Student: The target is a DOMON-like domain-containing protein from Pseudomonadota.

Target sequence: MKSPILVPHPDCPPPDSVEVAVGWTLDVELLTLEVRVSDPFHTILWPAPAVGRADNLWQTSCFEAFIGSDTGSGYAEFNLSPSGAWAAYGFDDYRIGMRDLDLTAPPQIARTASNHWQATLDLTGLADLIGPAPWRLAITAVIEAEDGRKSYWSLAHPPGKPDFHHADCFAARLG

Starting minibinder: MRKTEAELAAMTEAQLKEVYREKKRNGDYNLDYLRAILDALIEKNPKLADSKEDTIAMYRRKAQ

Predicted starting complex, target first:
Amino acid sequence: MKSPILVPHPDCPPPDSVEVAVGWTLDVELLTLEVRVSDPFHTILWPAPAVGRADNLWQTSCFEAFIGSDTGSGYAEFNLSPSGAWAAYGFDDYRIGMRDLDLTAPPQIARTASNHWQATLDLTGLADLIGPAPWRLAITAVIEAEDGRKSYWSLAHPPGKPDFHHADCFAARLG
Amino acid sequence: MRKTEAELAAMTEAQLKEVYREKKRNGDYNLDYLRAILDALIEKNPKLADSKEDTIAMYRRKAQ
């Protein structure tokens, strides 16, 4: 499993003590994500447990995965809340054509330790939306701290303000 | 300058957090020193124990 450390966006510095590491594996069309968070000063607010599909999950601490076409402009966004709630959206181009995705199976997000999560995403049918693998992958997080600040974490960031939909964030390859 | 274990044991939680921040600012990825700081923090506040192993693992990754 690849295990990069996410980069906090410089415009929104996190608490000094926080670090976020991620890992992923793809088995045929089943994507497994792991998120591990180091918070030695207990600074992070985690959302309360929830279930099912919900919008606006990024308003609290939230993990996200974006999967985009290697050759075209389409992509999917998966919001994977530490609460267990989730969302899935499709796009035709950068922030264009947003709609809910109907998934073969709902994403599953489980807390595996105090600051560890594992998510499973069944990508069956994704090729009909964005073309065949290989794909580009972005893994991101919004982290809300007890002091009211939010930080924005990604494999990579574009210049300027935080923007997880930007192609520069899709720094890893799936498939 | 790194603190000795005796110096760390004499510090408050707030002082230990500042030692941790200084270590991070200085790019000091020494794992034994990290462990000593975290152990001292946990002695002052046992609720901080949850992140010890994850924090060590993150530093190990950065040291590579």

Tutor: All structures and binding effects here are computed, and would need experiments to confirm them.

Student: The binder's Arg21, in helix 2, forms a salt bridge with target Asp16. If the R21E variant were made, would it lose grip?

Tutor: Yes, its predicted grip would loosen. Glu21 touches target Asp16 and Phe41, but probably repels the aspartate that arginine attracts. The starting design remains the running best.

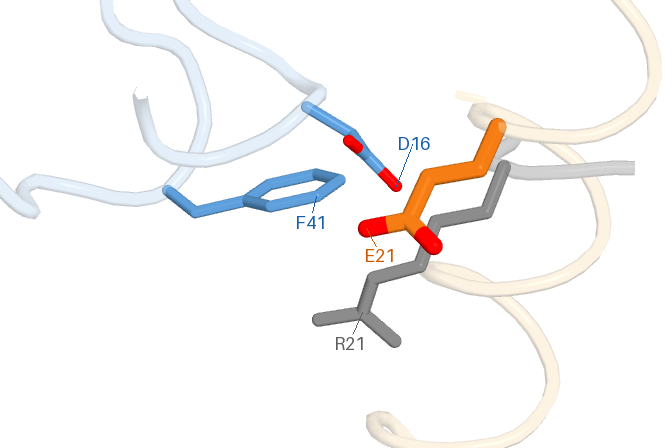
R21E beside target Asp16 and Phe41, with the old side chain gray, the new one orange and target residues blue. Throughout, dashed lines are the polar contacts of just the one model drawn; the discussion ignores those that don't recur across predictions.

Student: Binder Tyr59, in helix 4, has no steady target contact. What's the verdict on Y59W?

Tutor: Favourable: predicted binding improves, and Trp59 joins the running best. It makes no lasting contact either, though binder Thr55 now rests against target Pro40. The benefit may be indirect.

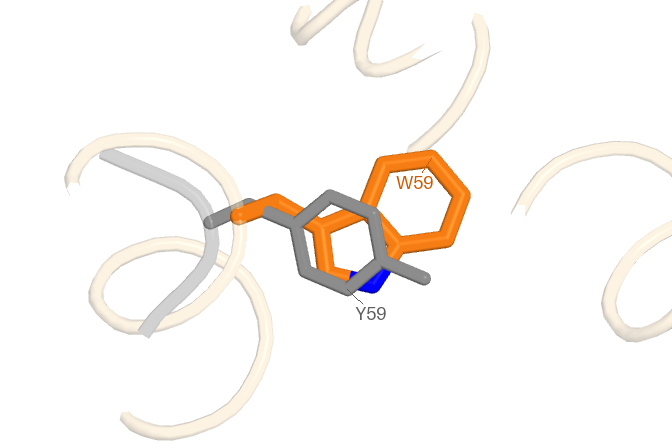
Y59W, with no target residue close enough to draw.

Student: Binder Lys62, in helix 4, pairs with target Glu19. Any binding benefit from K62R?

Tutor: No benefit and no harm predicted. Arginine keeps the salt bridge, so the two positive side chains seem interchangeable. Lys62 stays.

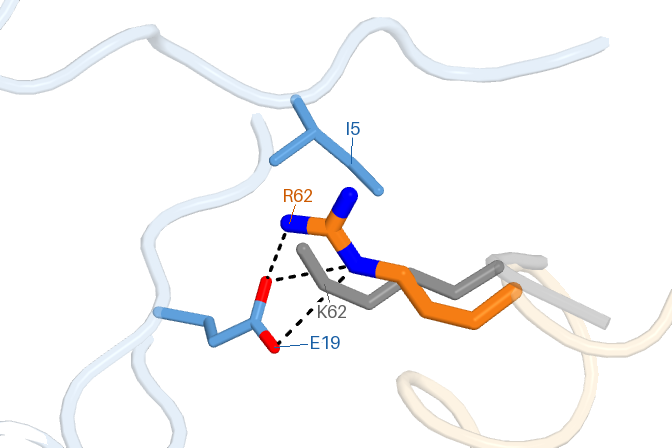
K62R near target Ile5 and Glu19.

Student: In helix 4, binder Asp54 touches target Ser38 and hydrogen-bonds to His116, while binder Thr55 bonds to that serine and touches target Pro40. Say what D54G with T55S does to the interaction.

Tutor: It loosens the modelled interaction, so neither is kept. Ser55 preserves the hydrogen bond but loses target Pro40, and Gly54 only grazes target Ser38. Lost contacts or glycine's flexibility in a helix could be responsible; the mutations' effects can't be separated.

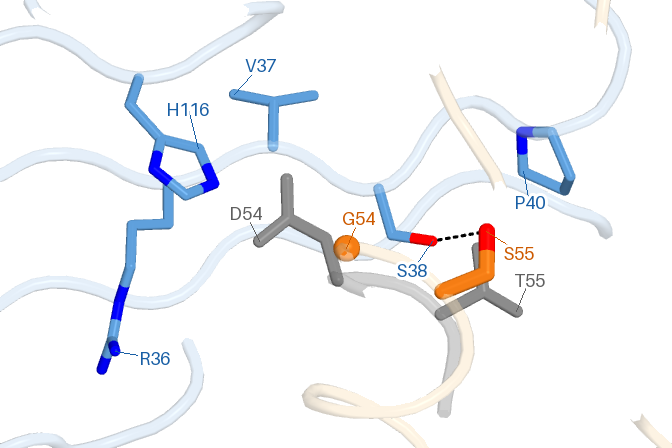
D54G and T55S with target Ser38, Pro40 and His116.

Student: Binder Met58, in helix 4, lies against target Ile5, Glu19 and Ala21. Would an M58A variant lose grip?

Tutor: Yes, its predicted grip would loosen sharply. Alanine merely brushes target Glu19 and Ser38, suggesting that covering these strands takes a long nonpolar side chain. Met58 stays.

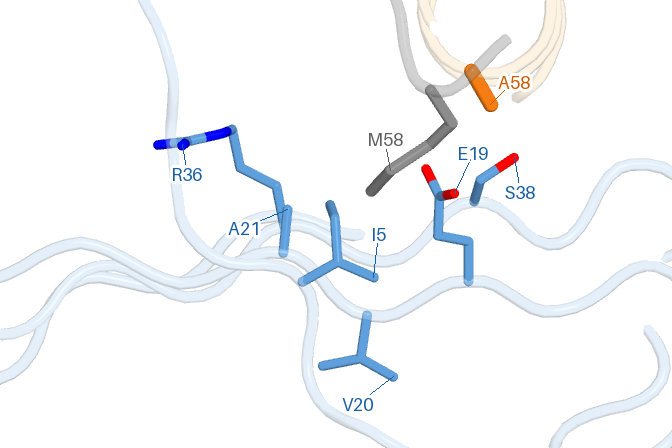
M58A with target Ile5, Glu19, Ala21 and Ser38.

Student: Binder Leu38, in helix 3, just reaches target Pro40, and binder Asp54 meets target Ser38 and His116. What's the verdict on L38F with D54V?

Tutor: Very unfavourable, with much weaker predicted binding, so both are dropped. No reliable bound arrangement emerges. Added bulk or the loss of aspartate's hydrogen bond might contribute, but neither mutation can be singled out.

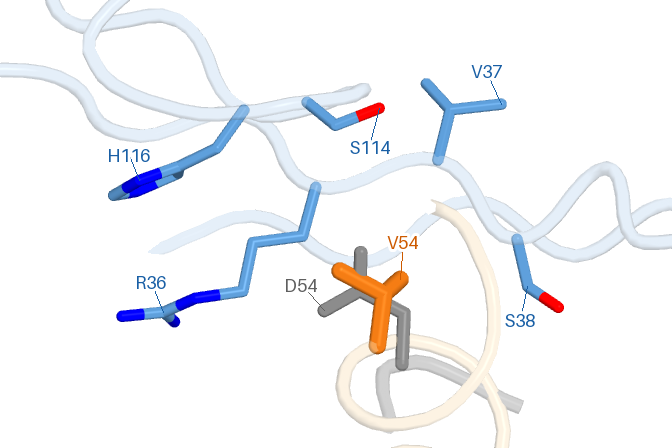
D54V near target Arg36, Ser38 and His116.

Student: Binder Leu41, in helix 3, sits against target Phe41. Any binding benefit from L41I?

Tutor: None. It's a predicted liability, and leucine stays. Isoleucine still touches that ring; perhaps branching nearer the backbone fits less comfortably.

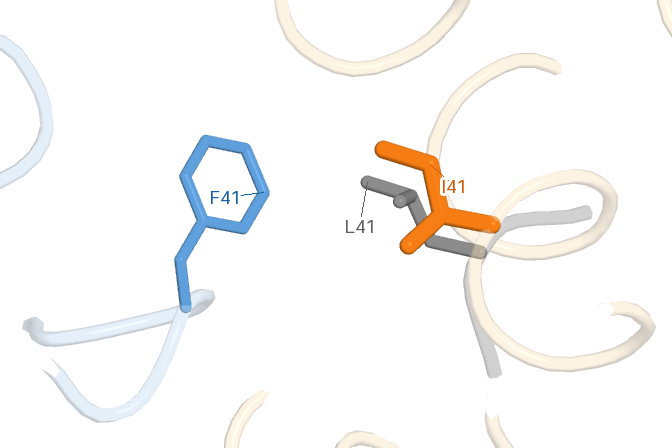
L41I beside target Phe41.

Student: Leu48, in a binder loop, nestles against target Phe41 and His42. Say what L48K does to the interaction.

Tutor: It greatly loosens the predicted interaction, leaving the binder's placement uncertain. A charge is probably poorly tolerated where leucine covers an aromatic surface. Leu48 stays.

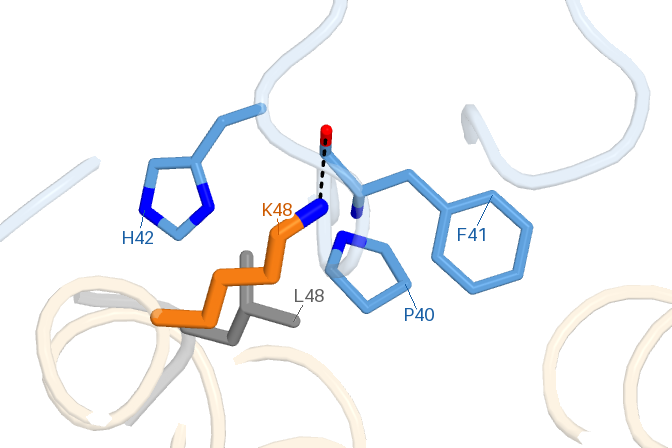
L48K near target Pro40, Phe41 and His42.

Student: Ser51, in the same loop, hydrogen-bonds to the target's Asn115 and Asp39 backbone. If the S51G variant were made, would it lose grip?

Tutor: No, its grip is expected to tighten, and Gly51 enters the running best. It only skims target Ser114 and Asn115, but its neighbours rearrange. Binder Asp50's backbone bonds to target His42, while binder Asp54 trades target Ser38 and His116 for Arg36 and the Asn115 backbone. Glycine's flexibility may let the loop settle better.

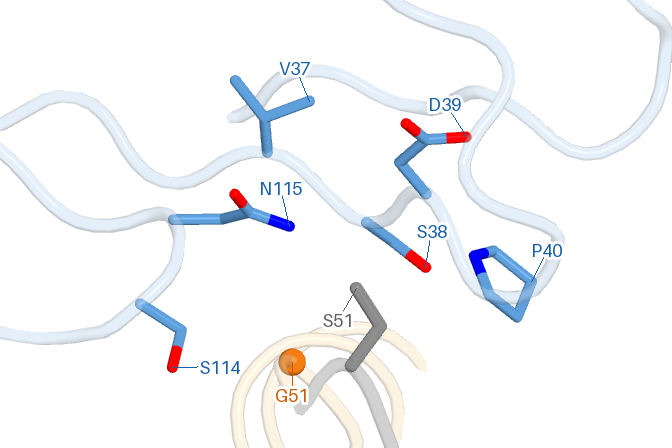
S51G with target Asp39, Ser114 and Asn115.

Student: Binder Tyr29, in a loop, has no steady target contact. Binder Arg61, in helix 4, touches the target's Ala21 and bonds to its Ser3 backbone. What's the verdict on Y29K with R61I?

Tutor: Favourable: computed binding improves, and the running best takes both. Ile61 leans on target Ser3, while Lys29 makes no stable contact. Removing a positive charge near target Arg36 might help, but either mutation could supply the gain.

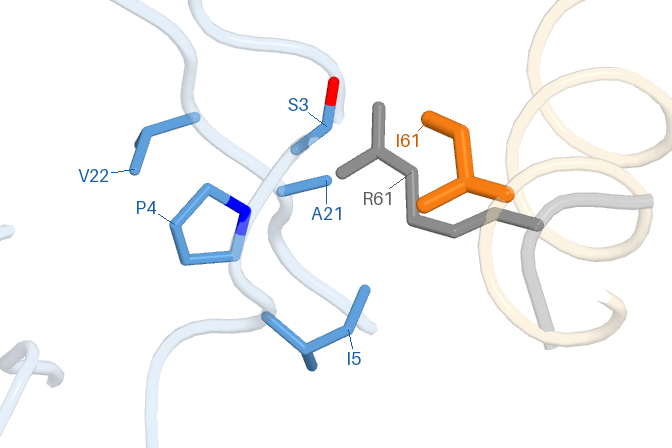
R61I with target Ser3, Ile5 and Ala21.

Student: Binder Tyr20, in helix 2, contacts target Ser17, Pro40 and Phe41. Any binding benefit from Y20F?

Tutor: None. It's a large predicted liability, so Tyr20 stays. Phenylalanine touches the same residues. The missing hydroxyl apparently matters, though the contacts don't show why.

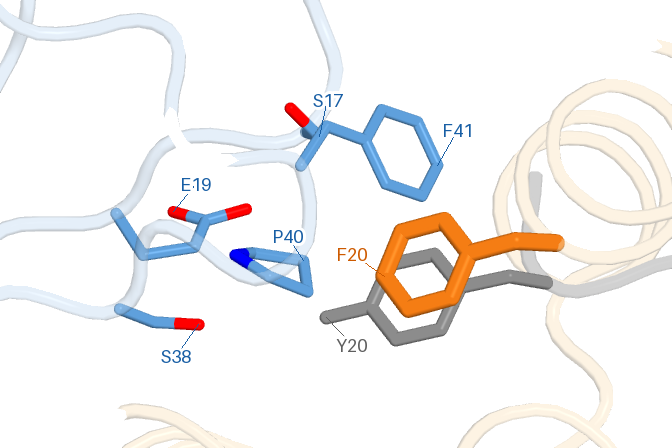
Y20F with target Ser17, Pro40 and Phe41.

Student: Binder Lys62 now lies along target Ile5 and Glu19, salt-bridging the latter. Say what K62M does to the interaction.

Tutor: Nothing notable; the modelled interaction holds. Methionine touches both without the charge, while binder Lys24 picks up a salt bridge to target Glu19, possibly compensating. The running best keeps Lys62.

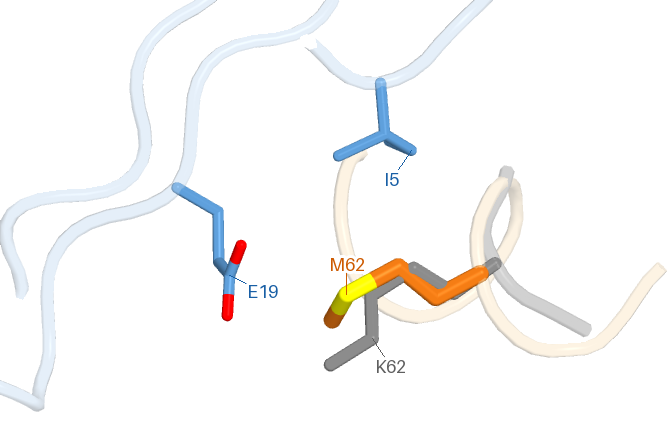
K62M beside target Ile5 and Glu19.

Student: Arg2, in the binder's opening loop, has no regular target partner. Would an R2H variant lose grip?

Tutor: No, its predicted grip stays about the same. Histidine finds no partner either, which probably explains the indifference. Arg2 stays.

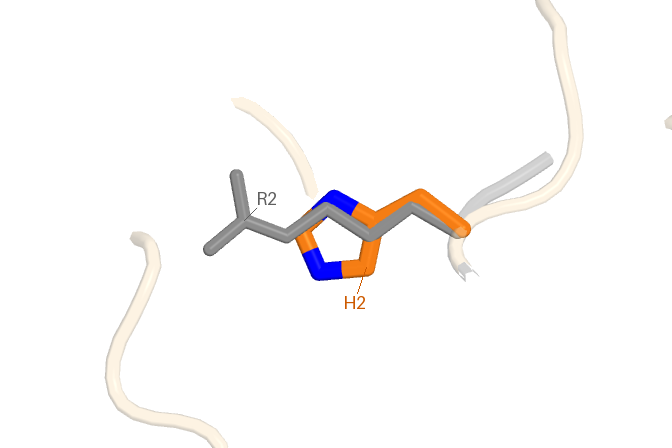
R2H, with no target residue near enough to show.

Student: Binder Lys17, in helix 2, rests on target Phe41. What's the verdict on K17N?

Tutor: Strongly unfavourable, with far weaker predicted binding. The binder docks differently, with Asn17 touching the target's Ile96 and bonding to its Gly97 backbone. Lysine's long hydrocarbon stem may help hold the original placement, and it stays.

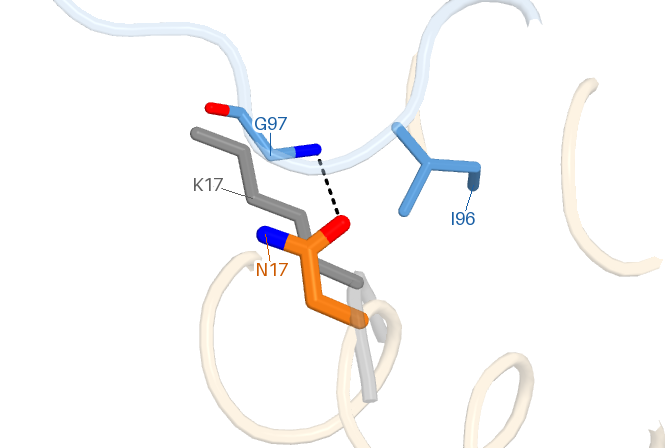
K17N near target Ile96 and Gly97, with the old binder laid onto the new pose.

Student: Binder Ala57, in helix 4, touches target Arg36. Any binding benefit from A57E?

Tutor: Neither benefit nor harm is predicted. Glutamate also touches the arginine but forms no salt bridge, perhaps explaining why the opposite charge adds nothing. Ala57 stays.

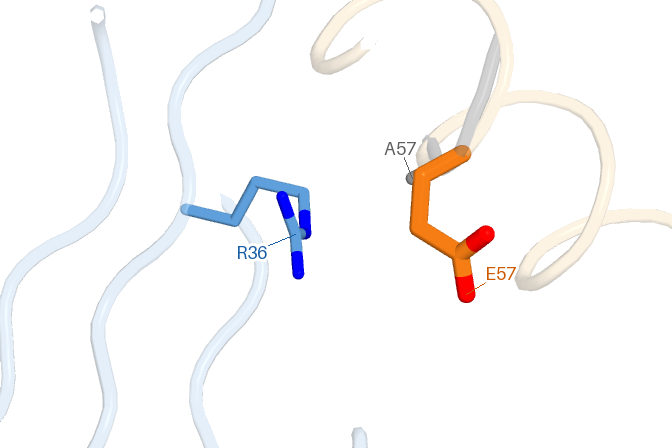
A57E beside target Arg36.

Student: Binder Tyr20 meets target Ser17, Pro40 and Phe41, and Lys47, in a binder loop, grazes target His42. Say what Y20D with K47S does to the interaction.

Tutor: It severely loosens the predicted interaction, with no dependable docking, and neither is kept. Losing the aromatic ring is a plausible cause, given that position's sensitivity, but K47S may contribute.

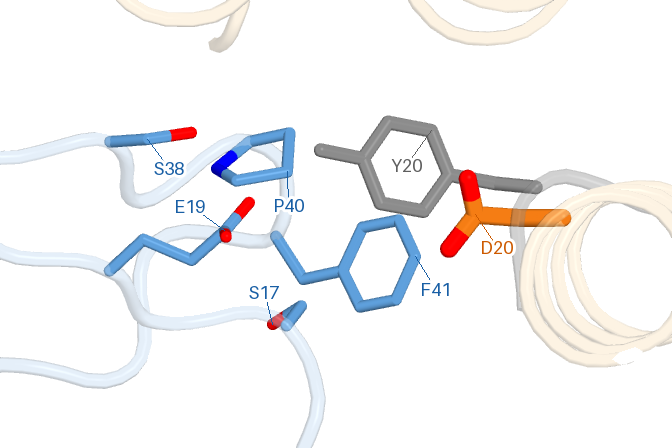
Y20D laid onto the earlier design's pose, near target Ser17, Pro40 and Phe41.

Student: Which design is best overall?

Tutor: The one carrying Y29K, S51G, Y59W and R61I. It is predicted to bind far better than the start, with a confidently modelled interface.

Its sequence: MRKTEAELAAMTEAQLKEVYREKKRNGDKNLDYLRAILDALIEKNPKLADGKEDTIAMWRIKAQ

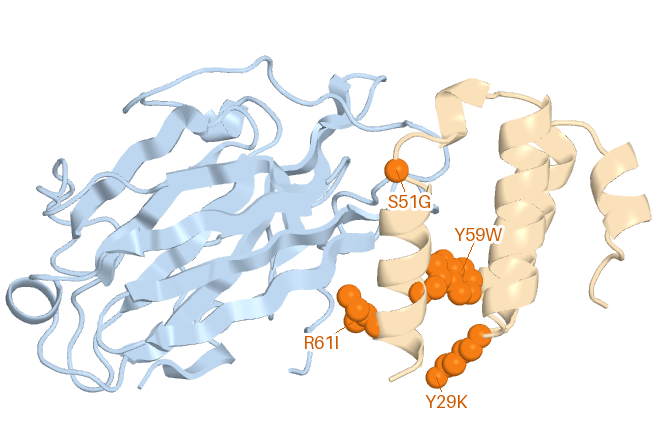
The final complex, with the target pale blue, the binder pale orange and side chains that differ from the start as orange spheres.

Student: What does this target want from a binder?

Tutor: The predictions favour surrounding target Phe41 with the binder's Leu41, Leu48, long Lys17 and Tyr20, hydroxyl included. They favour positive Arg21 opposite target Asp16, and long, nonpolar Met58 across the target strands around Glu19 and Ala21. In the binder, glycine suits position 51, tryptophan suits 59, and Lys29 with Ile61 helps as a pair. Asp54 and Thr55 supply hydrogen bonds, though their individual worth is unresolved, while positions 2, 57 and 62 tolerate the replacements tried.

They argue against an acid facing target Asp16, a charge replacing binder Leu48, and shortening binder Lys17 or Met58. Around target Phe41, even conservative mutations weaken predicted binding.